# Reading an Interface: A Helical Minibinder on PemK

Target sequence: MKRGDIVTTAMQGDYGKPRPALIVQSDTFGETDSVMLLLITSTLERASLLRVDMAPSAANGLRKPSQVQIDRLMTTRRERIGPVVGTAGEQVMTEIDRQLLSFLSLEL

Starting binder sequence: MLRRRLSRLSKEEKEELMEKVKERMKQIYAQYRAEREAEGESISDAEYDAEFEQNLPALYHLVFSILS

Here is the predicted structure of the unmutated complex.
């Protein structure tokens, strides 16, 4: 798995259901026991500064219109990460980068 | 644009950036801890600190990669 991959997570204990997530951890950071990711939801919010829209596609593996939750920057152990179901694509990742910097109050 | 900005920062400005990232991560992780505890999870200070310390370098590297 690599940055930009969309995976399912085995975090059922939190909500009883597997969740899609976007890998955002840098590919050059190295192999770690846990991986940094953003949660994806199909419970949509309009006009939110903390959401990045993703339409379902064969490339990304999503089944419904979804949003990446910028404020759900979390880590999960590698063994809890399920299969890669797709990729977000360059356009989405560019927007993710911009919104992450804004969320971290780091726009210069 | 953002790549240009990192390469133009002084040593002092980069240190200030790292302190801002750390402070923001403290706020985020404190909120996450409060939410988990409100849902009934018991999280020791040691577990919380270990999780924070594990992830802070990954976040620095992520930010610097975006800005490089």
């Amino acid at each position: 798995m690599k940055r930009g991959d969309i995976v399912t997570t085995a975090m059922q204990g939190d909500y009883g259901k597997p969740r899609p997530a976007l890998i955002v951890q840098s590919d050059t950071f190295g192999e770690t026991d846990s991986v940094m990711l953003l949660l994806i939801t199909s419970t949509l919010e309009r006009a939110s500064l903390l959401r990045v829209d993703m339409a379902p596609s064969a490339a990304n593996g999503l089944r419904k219109p979804s949003q990446v939750q910028i404020d759900r920057l979390m880590t999960t152990r590698r063994e809890r990460i399920g299969p890669v179901v797709g990729t977000a694509g360059e356009q989405v990742m560019t927007e993710i980068d911009r919104q992450l910097l804004s969320f971290l109050s780091l726009e210069l | 644009m953002l790549r240009r900005r990192l390469s133009r920062l002084s040593k002092e400005e980069k240190e200030e950036l790292m302190e801002k990232v750390k402070e923001r991560m403290k706020q985020i992780y404190a909120q996450y801890r409060a939410e988990r505890e409100a849902e009934g999870e018991s999280i020791s200070d040691a577990e919380y600190d270990a999780e924070f310390e594990q992830n802070l370098p990954a976040l620095y590297h992520l930010v610097f990669s975006i800005l490089s």

The target is growth inhibitor PemK from an unclassified Devosia. PemK-family proteins are typically toxins that cut RNA. The binder is a 68-residue minibinder with a loop at its start and two helices that face the target.

The site mixes greasy and polar ground. The target's Leu101, Leu104, Leu106 and Leu108 form a hydrophobic stretch towards its C-terminus, while its Phe29, Val24 and Met36 offer a second greasy area. Around them lie target Ser34, Arg72, Thr75 and Glu107, plus exposed backbone that can hydrogen bond.

Every structure and outcome here is computed: each effect comes from a structure prediction model's interface score, and no experiment has confirmed any of them.

Each mutant is compared with the parent, the best design so far.

## 1. p.Ser65Phe

Ser65, in the binder's helix 2, only grazes the target's Ser26. What happens when this small polar residue becomes a large aromatic one?

Result: the modelled interaction is essentially unchanged, and the parent stays. Phe65 now rests against target Arg3 and Ser26, and the binder's Tyr32 gains a hydrogen bond to the backbone of target Arg72. The extra contact brings no predicted benefit, and the contacts don't show why.

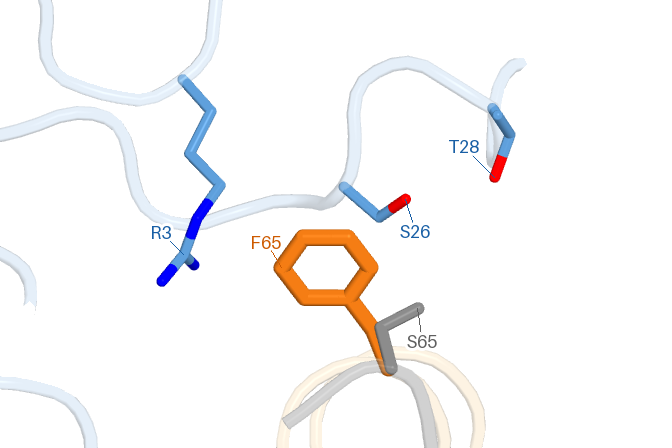
Close-up of p.Ser65Phe near target Arg3, Ser26 and Thr28, with the old side chain gray, the new one orange and the target's residues blue. Throughout, dashed lines are the polar contacts of just the one model drawn; the discussion ignores those that don't recur across predictions.

## 2. p.Leu17Gly/p.Ile66Val

Binder Leu17, in helix 1, covers target Leu106. Binder Ile66, in helix 2, sits against target Asp97 and Leu101. Can both side chains be trimmed at once?

Result: the mutant is predicted to bind much more weakly, so the parent stays. The model no longer places the binder reliably, leaving no new contacts to read. Lost hydrophobic surface is a likely cause, but the pair cannot say which change matters more.

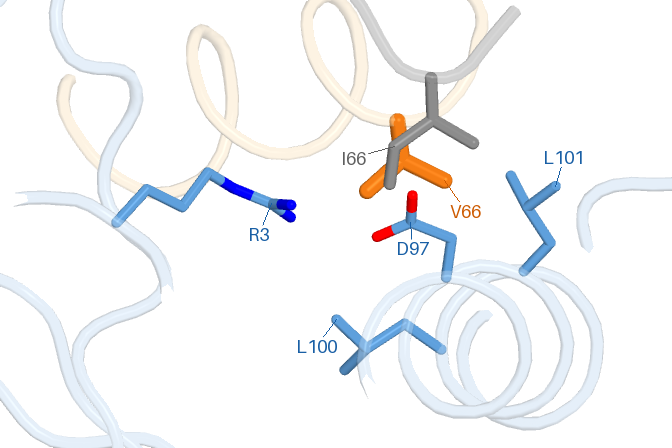
Close-up of p.Ile66Val near target Arg3, Asp97, Leu100 and Leu101.

## 3. p.Arg5Gln/p.Ala58Ser

Binder Arg5, in the opening loop, hydrogen bonds to the backbone of target Leu108 and lies along that residue. Binder Ala58, in helix 2, touches target Phe29. Does the interface need that charge and that methyl group?

Result: the modelled interface neither improves nor deteriorates, and the parent stays. Gln5 has no lasting contact, and Ser58 lies only loosely near target Gln25, Ser34 and Met36. Binder His61 loses Phe29, while binder Met1 reaches Leu108, which may offset part of the loss.

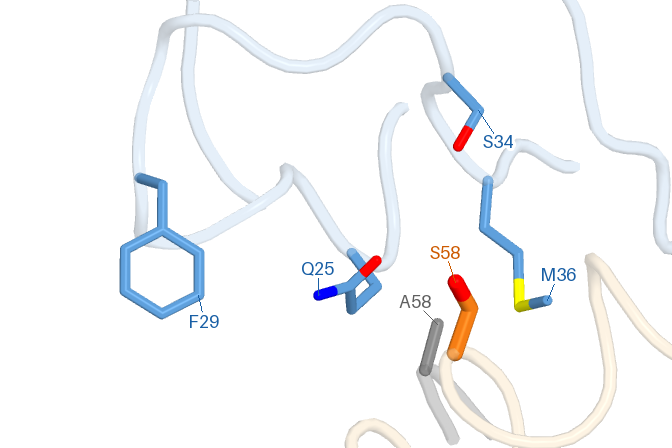
Close-up of p.Ala58Ser near target Gln25, Phe29, Ser34 and Met36.

## 4. p.Leu2Ile

Binder Leu2, in the opening loop, leans on target Leu101. Does it matter if the same greasy bulk is branched differently?

Result: predicted binding stays about level, and so does the parent. Ile2 holds no lasting contact, yet binder Arg4 now meets target Leu108 and binder Ser65 hydrogen bonds to target Ser26. The original Leu101 contact therefore seems to contribute little on its own.

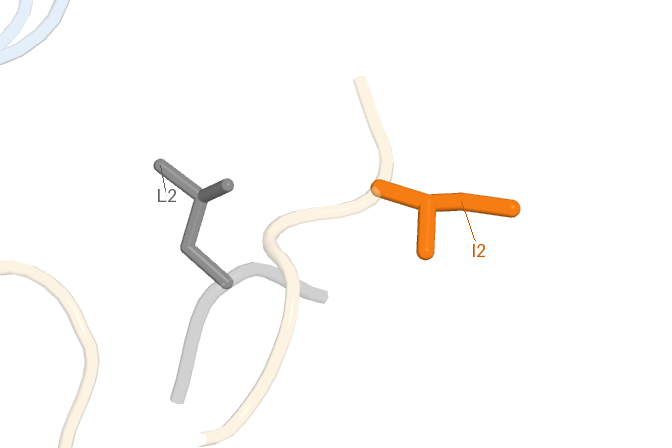
Close-up of p.Leu2Ile, with the old binder laid onto the new pose; no target residue is close enough to be drawn.

## 5. p.Leu17Ile

Position 17 in helix 1 returns, this time alone. Leu17 covers target Leu106; will isoleucine do the same job?

Result: the modelled interaction holds steady, with no change of parent. Ile17 keeps the Leu106 contact, binder Arg24 reaches target Phe103, and binder Ser65 hydrogen bonds to target Ser26. The likely reason is simple: the two side chains match in size and greasiness.

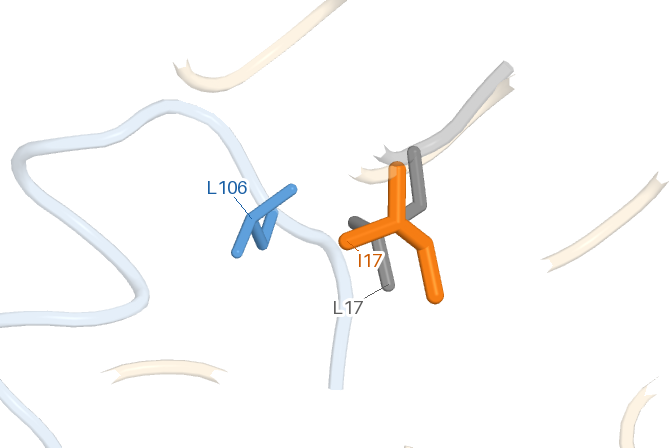
Close-up of p.Leu17Ile near target Leu106.

## 6. p.Leu59Glu

Binder Leu59, in the middle of helix 2, nestles against target Met36 and Leu104. What if a negative charge takes its place?

Result: the modelled interface deteriorates sharply, and the parent stays. No dependable placement of the mutant remains. A charged group probably pays a heavy price for leaving water to sit among hydrophobic neighbours.

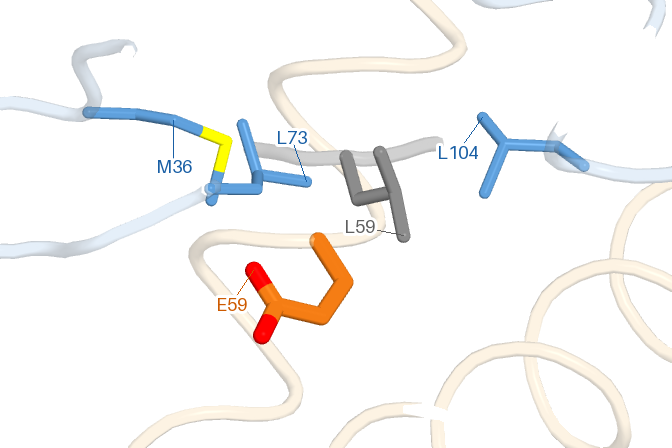
Close-up of p.Leu59Glu near target Met36, Leu73 and Leu104.

## 7. p.Arg3Val

Binder Arg3, in the opening loop, has no steady contact with the target. Could a small hydrophobic residue make use of this place?

Result: the modelled interaction gets much stronger, and this mutant becomes the new parent. Val3 touches target Leu108, and its backbone hydrogen bonds to the backbone of Glu107. Binder Met1 also forms backbone bonds with target Ser105 and Glu107 and covers Leu106, while binder Val21 lets go of Leu106. Valine probably suits this greasy edge better than a long, charged side chain.

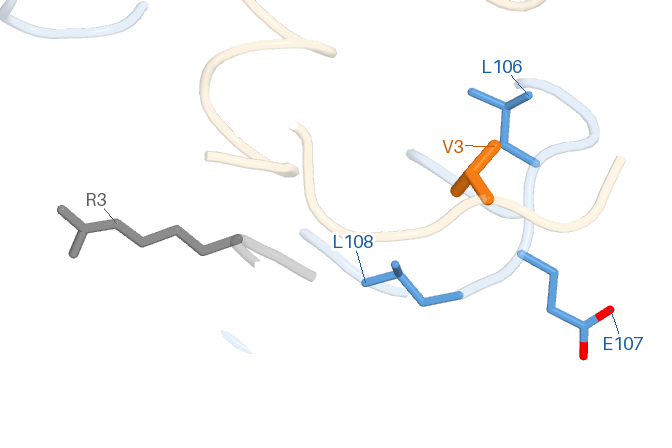
Close-up of p.Arg3Val near target Leu106, Glu107 and Leu108, with the old binder laid onto the new pose.

## 8. p.Leu62Ala

Binder Leu62, in helix 2, presses on target Val24. Is its full bulk useful, or would a single methyl group serve?

Result: the mutant is predicted to bind more tightly and becomes the new parent. Ala62 touches both Val24 and Met36 of the target. Elsewhere, binder Leu6 meets Phe29, Ile28 meets Leu73 and Tyr32 meets Arg72, though His61 loses Ser26. The smaller side chain may let the surfaces settle closer together.

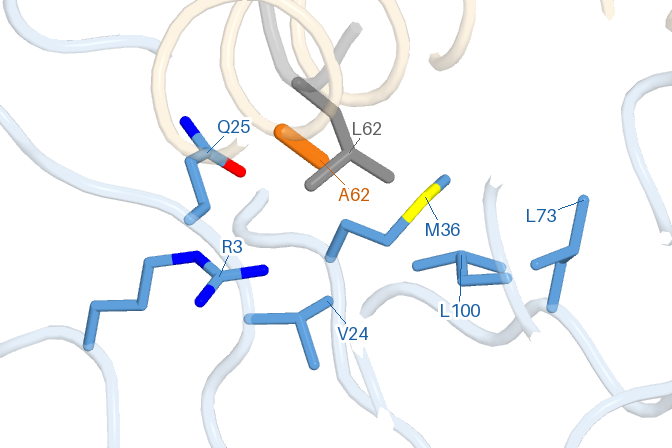
Close-up of p.Leu62Ala near target Arg3, Val24, Gln25, Met36, Leu73 and Leu100.

## 9. p.His61Pro

In the parent, binder His61 in helix 2 lies against target Gln25, Phe29, Gly30 and Thr32, and hydrogen bonds to the backbone of Phe29 and Gly30. Can proline stand in?

Result: predicted binding becomes far weaker, and the parent stays. The model finds no trustworthy pose. Proline lacks histidine's hydrogen-bonding ring and tends to disrupt helices, so both effects may contribute.

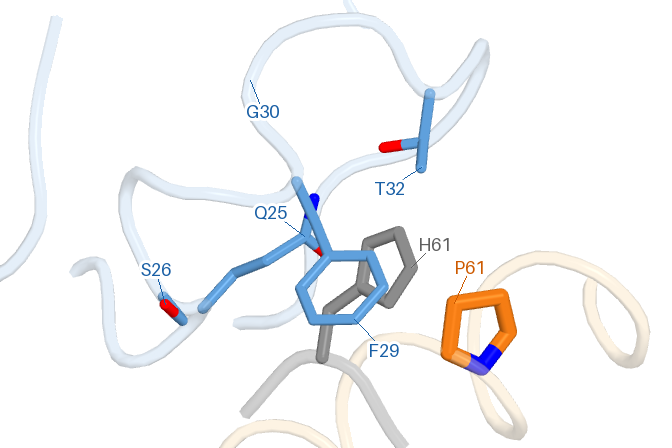
Close-up of p.His61Pro near target Gln25, Ser26, Phe29, Gly30 and Thr32.

## 10. p.Leu59Met/p.His61Arg

Two helix 2 positions change together. Leu59 covers target Met36 and Leu104; His61 has the broad set of contacts just described. Do a flexible greasy chain and a long charged one fit here?

Result: the modelled interface deteriorates, and the parent stays. Met59 keeps its old neighbours and adds Leu73. Arg61 hydrogen bonds to target Gln25 and to the backbone of Ser34, but gives up Gly30. Binder Leu6 loses Phe29, Gln54 loses its bond to Ser34, and Ala62 loses Val24. Those losses may outweigh the gains; the pair does not show which change is responsible.

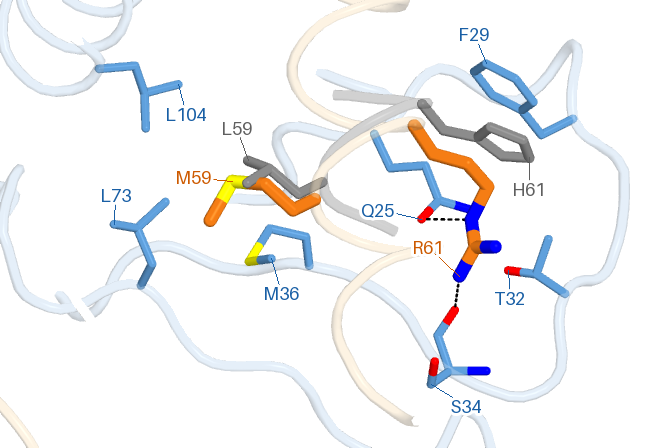
Close-up of p.Leu59Met/p.His61Arg near target Gln25, Phe29, Thr32, Ser34, Met36, Leu73 and Leu104.

## 11. p.Val3Leu

Binder Val3 touches target Leu108, and its backbone bonds to that of Glu107. Does one more carbon help in this greasy spot?

Result: the mutant is predicted to bind more weakly, so the parent stays. Leu3 reaches both Leu106 and Leu108, and binder Val21 and Val63 also find Leu106. Yet the backbone bonds from binder residues 1 and 3 disappear. The larger side chain may disturb how the loop sits.

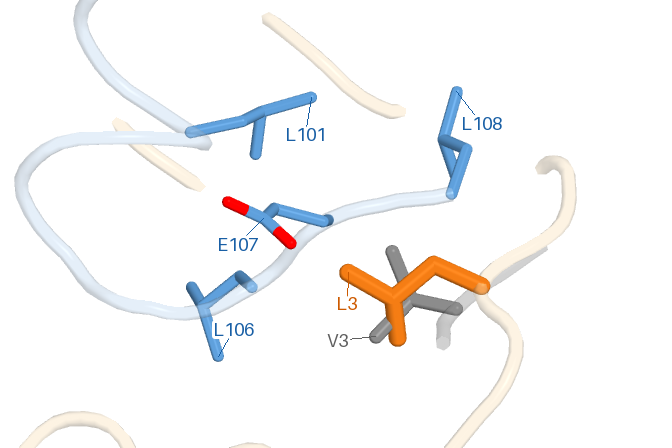
Close-up of p.Val3Leu near target Leu101, Leu106, Glu107 and Leu108.

## 12. p.Gln54Arg

Binder Gln54, in helix 2, hydrogen bonds to target Ser34. What follows if it becomes longer and positively charged?

Result: there is next to no change in the modelled interaction, and the parent stays. Arg54 comes only lightly near Ser34, without the hydrogen bond. That bond therefore probably adds little to the prediction.

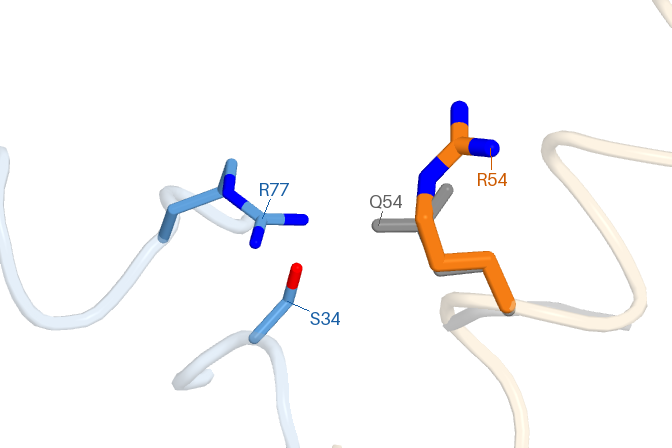
Close-up of p.Gln54Arg near target Ser34 and Arg77.

## 13. p.Leu2Arg/p.Lys20His

In the parent, binder Leu2 sits in the opening loop against target Glu107, while Lys20, in helix 1, has no steady contact. What does this pair do to the region around the target's C-terminus?

Result: the modelled interaction gets stronger, and the double mutant becomes the new parent. Arg2 forms a salt bridge with Glu107. His20 hydrogen bonds to the backbone of target Leu104 and Ser105 and rests on Ser105 and Leu106. Opposite charges at position 2 offer a plausible reason, but the two contributions are not separated.

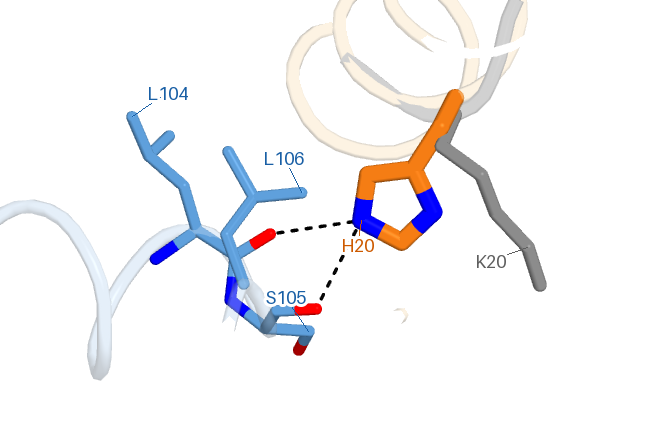
Close-up of p.Lys20His near target Leu104, Ser105 and Leu106.

## 14. p.Leu17Glu/p.Ala58Val

Binder Leu17 covers target Leu106 from helix 1, and binder Ala58 touches target Met36 from helix 2. Can one take a charge while the other takes more bulk?

Result: predicted binding weakens greatly, and the parent stays. The mutant has no pose worth trusting. A charge facing Leu106 is a likely problem, but added bulk at 58 could also be at fault.

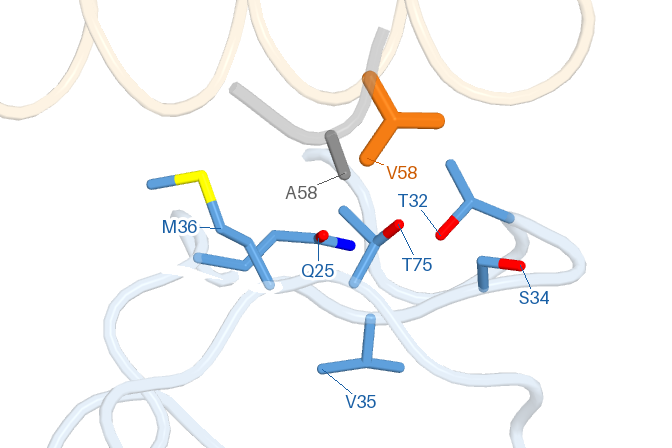
Close-up of p.Ala58Val near target Gln25, Thr32, Ser34, Val35, Met36 and Thr75.

## 15. p.Val3Tyr

Val3 is again the residue in question, with its Leu108 contact and its backbone bond to target Glu107. Would a large aromatic ring gain more?

Result: the modelled interface deteriorates, and the parent stays. Tyr3 keeps the backbone bond and the Leu108 contact, and even adds Leu101. The contacts alone do not explain the loss; the ring may simply be too large for this place.

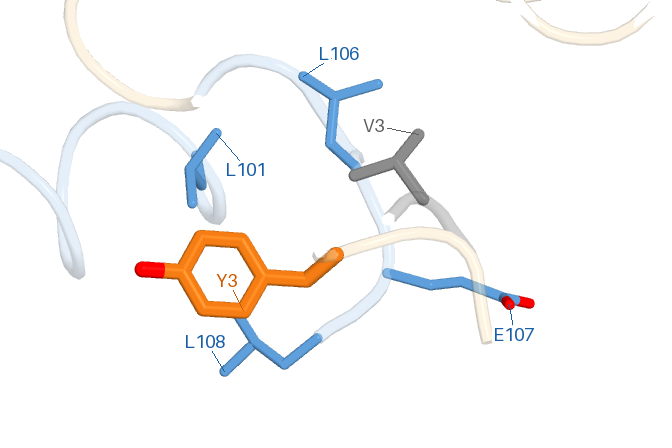
Close-up of p.Val3Tyr near target Leu101, Leu106, Glu107 and Leu108.

## 16. p.Ile66Val/p.Ser68Ile

Binder Ile66, in helix 2, fits against target Asp97, Leu100 and Leu101. Ser68, at the binder's very end, only skims target Phe29. Can greasy surface be moved from one to the other?

Result: the mutant is predicted to bind much more weakly, and the parent stays. Val66 loses Leu100, while Ile68 gains a firmer hold on Phe29. Binder Leu59 also loses Leu104, and His61 loses Gly30. The smaller side chain at 66 may leave a gap, though the pair does not isolate it.

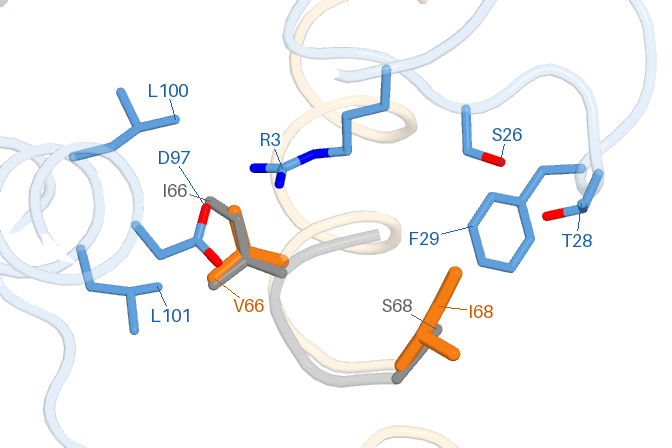
Close-up of p.Ile66Val/p.Ser68Ile near target Arg3, Ser26, Thr28, Phe29, Asp97, Leu100 and Leu101.

## 17. p.Ser65Tyr

In the parent, binder Ser65 touches target Arg3 and hydrogen bonds to the backbone of Ser26. How does an aromatic ring fare here now?

Result: the modelled interaction gets much weaker, and the parent stays. Tyr65 still touches Arg3 and Ser26, but the hydrogen bond is gone. So are three binder contacts elsewhere: Leu6 with Phe29, Ile28 with Leu73 and Tyr32 with Arg72. The bulky ring probably shifts the binder away from its closer fit.

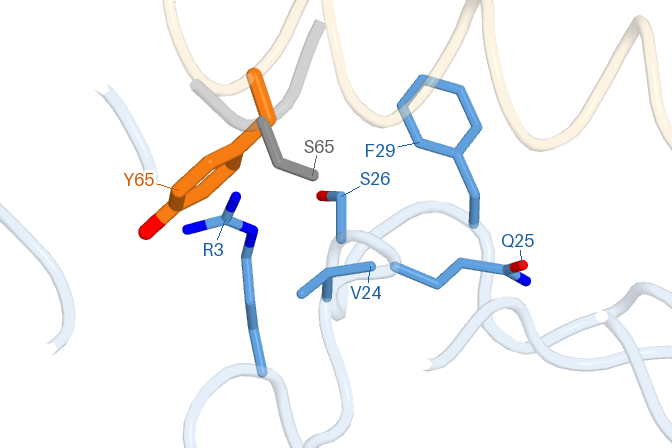
Close-up of p.Ser65Tyr near target Arg3, Val24, Gln25, Ser26 and Phe29.

## 18. p.Ala58Phe

Binder Ala58, in helix 2, touches only target Met36. Would a large ring here find more to hold?

Result: the modelled interface deteriorates severely, and the parent stays. Phe58 does touch more of the target: Gln25, Phe29, Thr32, Ser34, Met36 and Thr75. But the binder's Leu6, Ile28 and Tyr32 lose Phe29, Leu73 and Arg72. The ring's size probably forces the helix out of place.

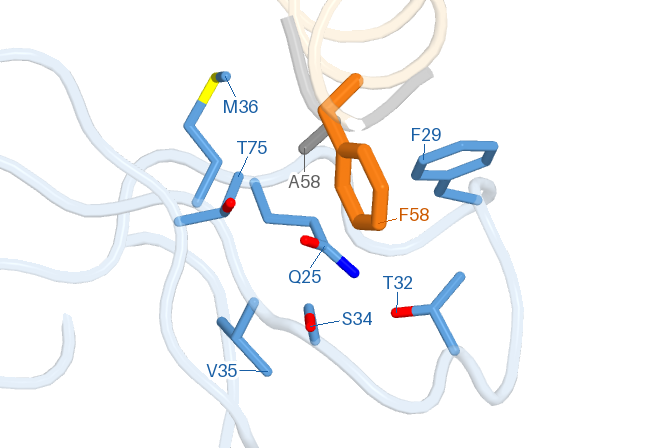
Close-up of p.Ala58Phe near target Gln25, Phe29, Thr32, Ser34, Val35, Met36 and Thr75.

## The best design

The overall best is the double mutant from trial 13, which carries p.Leu2Arg/p.Arg3Val/p.Lys20His/p.Leu62Ala relative to the start. It is predicted to bind far more tightly than the starting design.

Final binder sequence: MRVRRLSRLSKEEKEELMEHVKERMKQIYAQYRAEREAEGESISDAEYDAEFEQNLPALYHAVFSILS

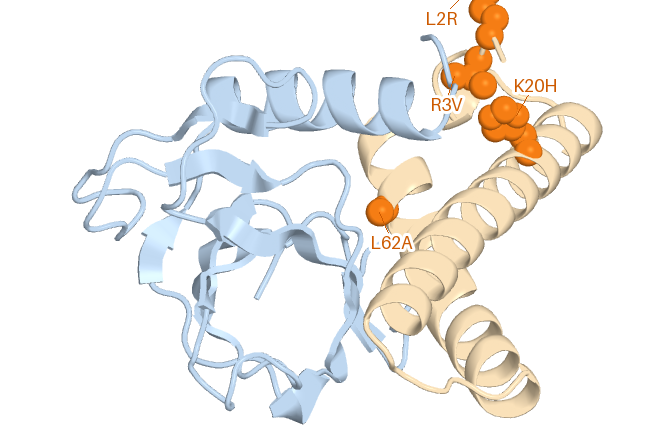
The whole final complex, with the target pale blue, the binder pale orange and the side chains that differ from the start shown as orange spheres.

## What this target wants from a binder

The predictions favor a compact hydrophobic residue at binder position 3, beside target Leu108: valine outranks arginine, leucine and tyrosine. Nearby, arginine at 2 and histidine at 20 are favored as a pair, facing target Glu107 and the backbone of Leu104 and Ser105.

In helix 2, small residues suit the crowded places. Alanine beats leucine at 62, and phenylalanine at 58 is strongly disfavored. Serine at 65 is the safer choice, since tyrosine costs much in the later design, although phenylalanine is neutral in the starting one. Position 59 calls for a greasy side chain and rejects glutamate. Histidine at 61 looks valuable: proline fails there, and arginine fares worse alongside a second change.

At 17, leucine and isoleucine serve equally well against target Leu106. Glycine and glutamate appear there only in losing pairs, as does valine at 66, so caution is wiser than certainty. Position 54 tolerates change.

Avoid charges against the greasy patches, proline within the helix, and bulk where the helix already sits close. More contacts at one residue do not guarantee a better predicted interface, because they can cost contacts elsewhere.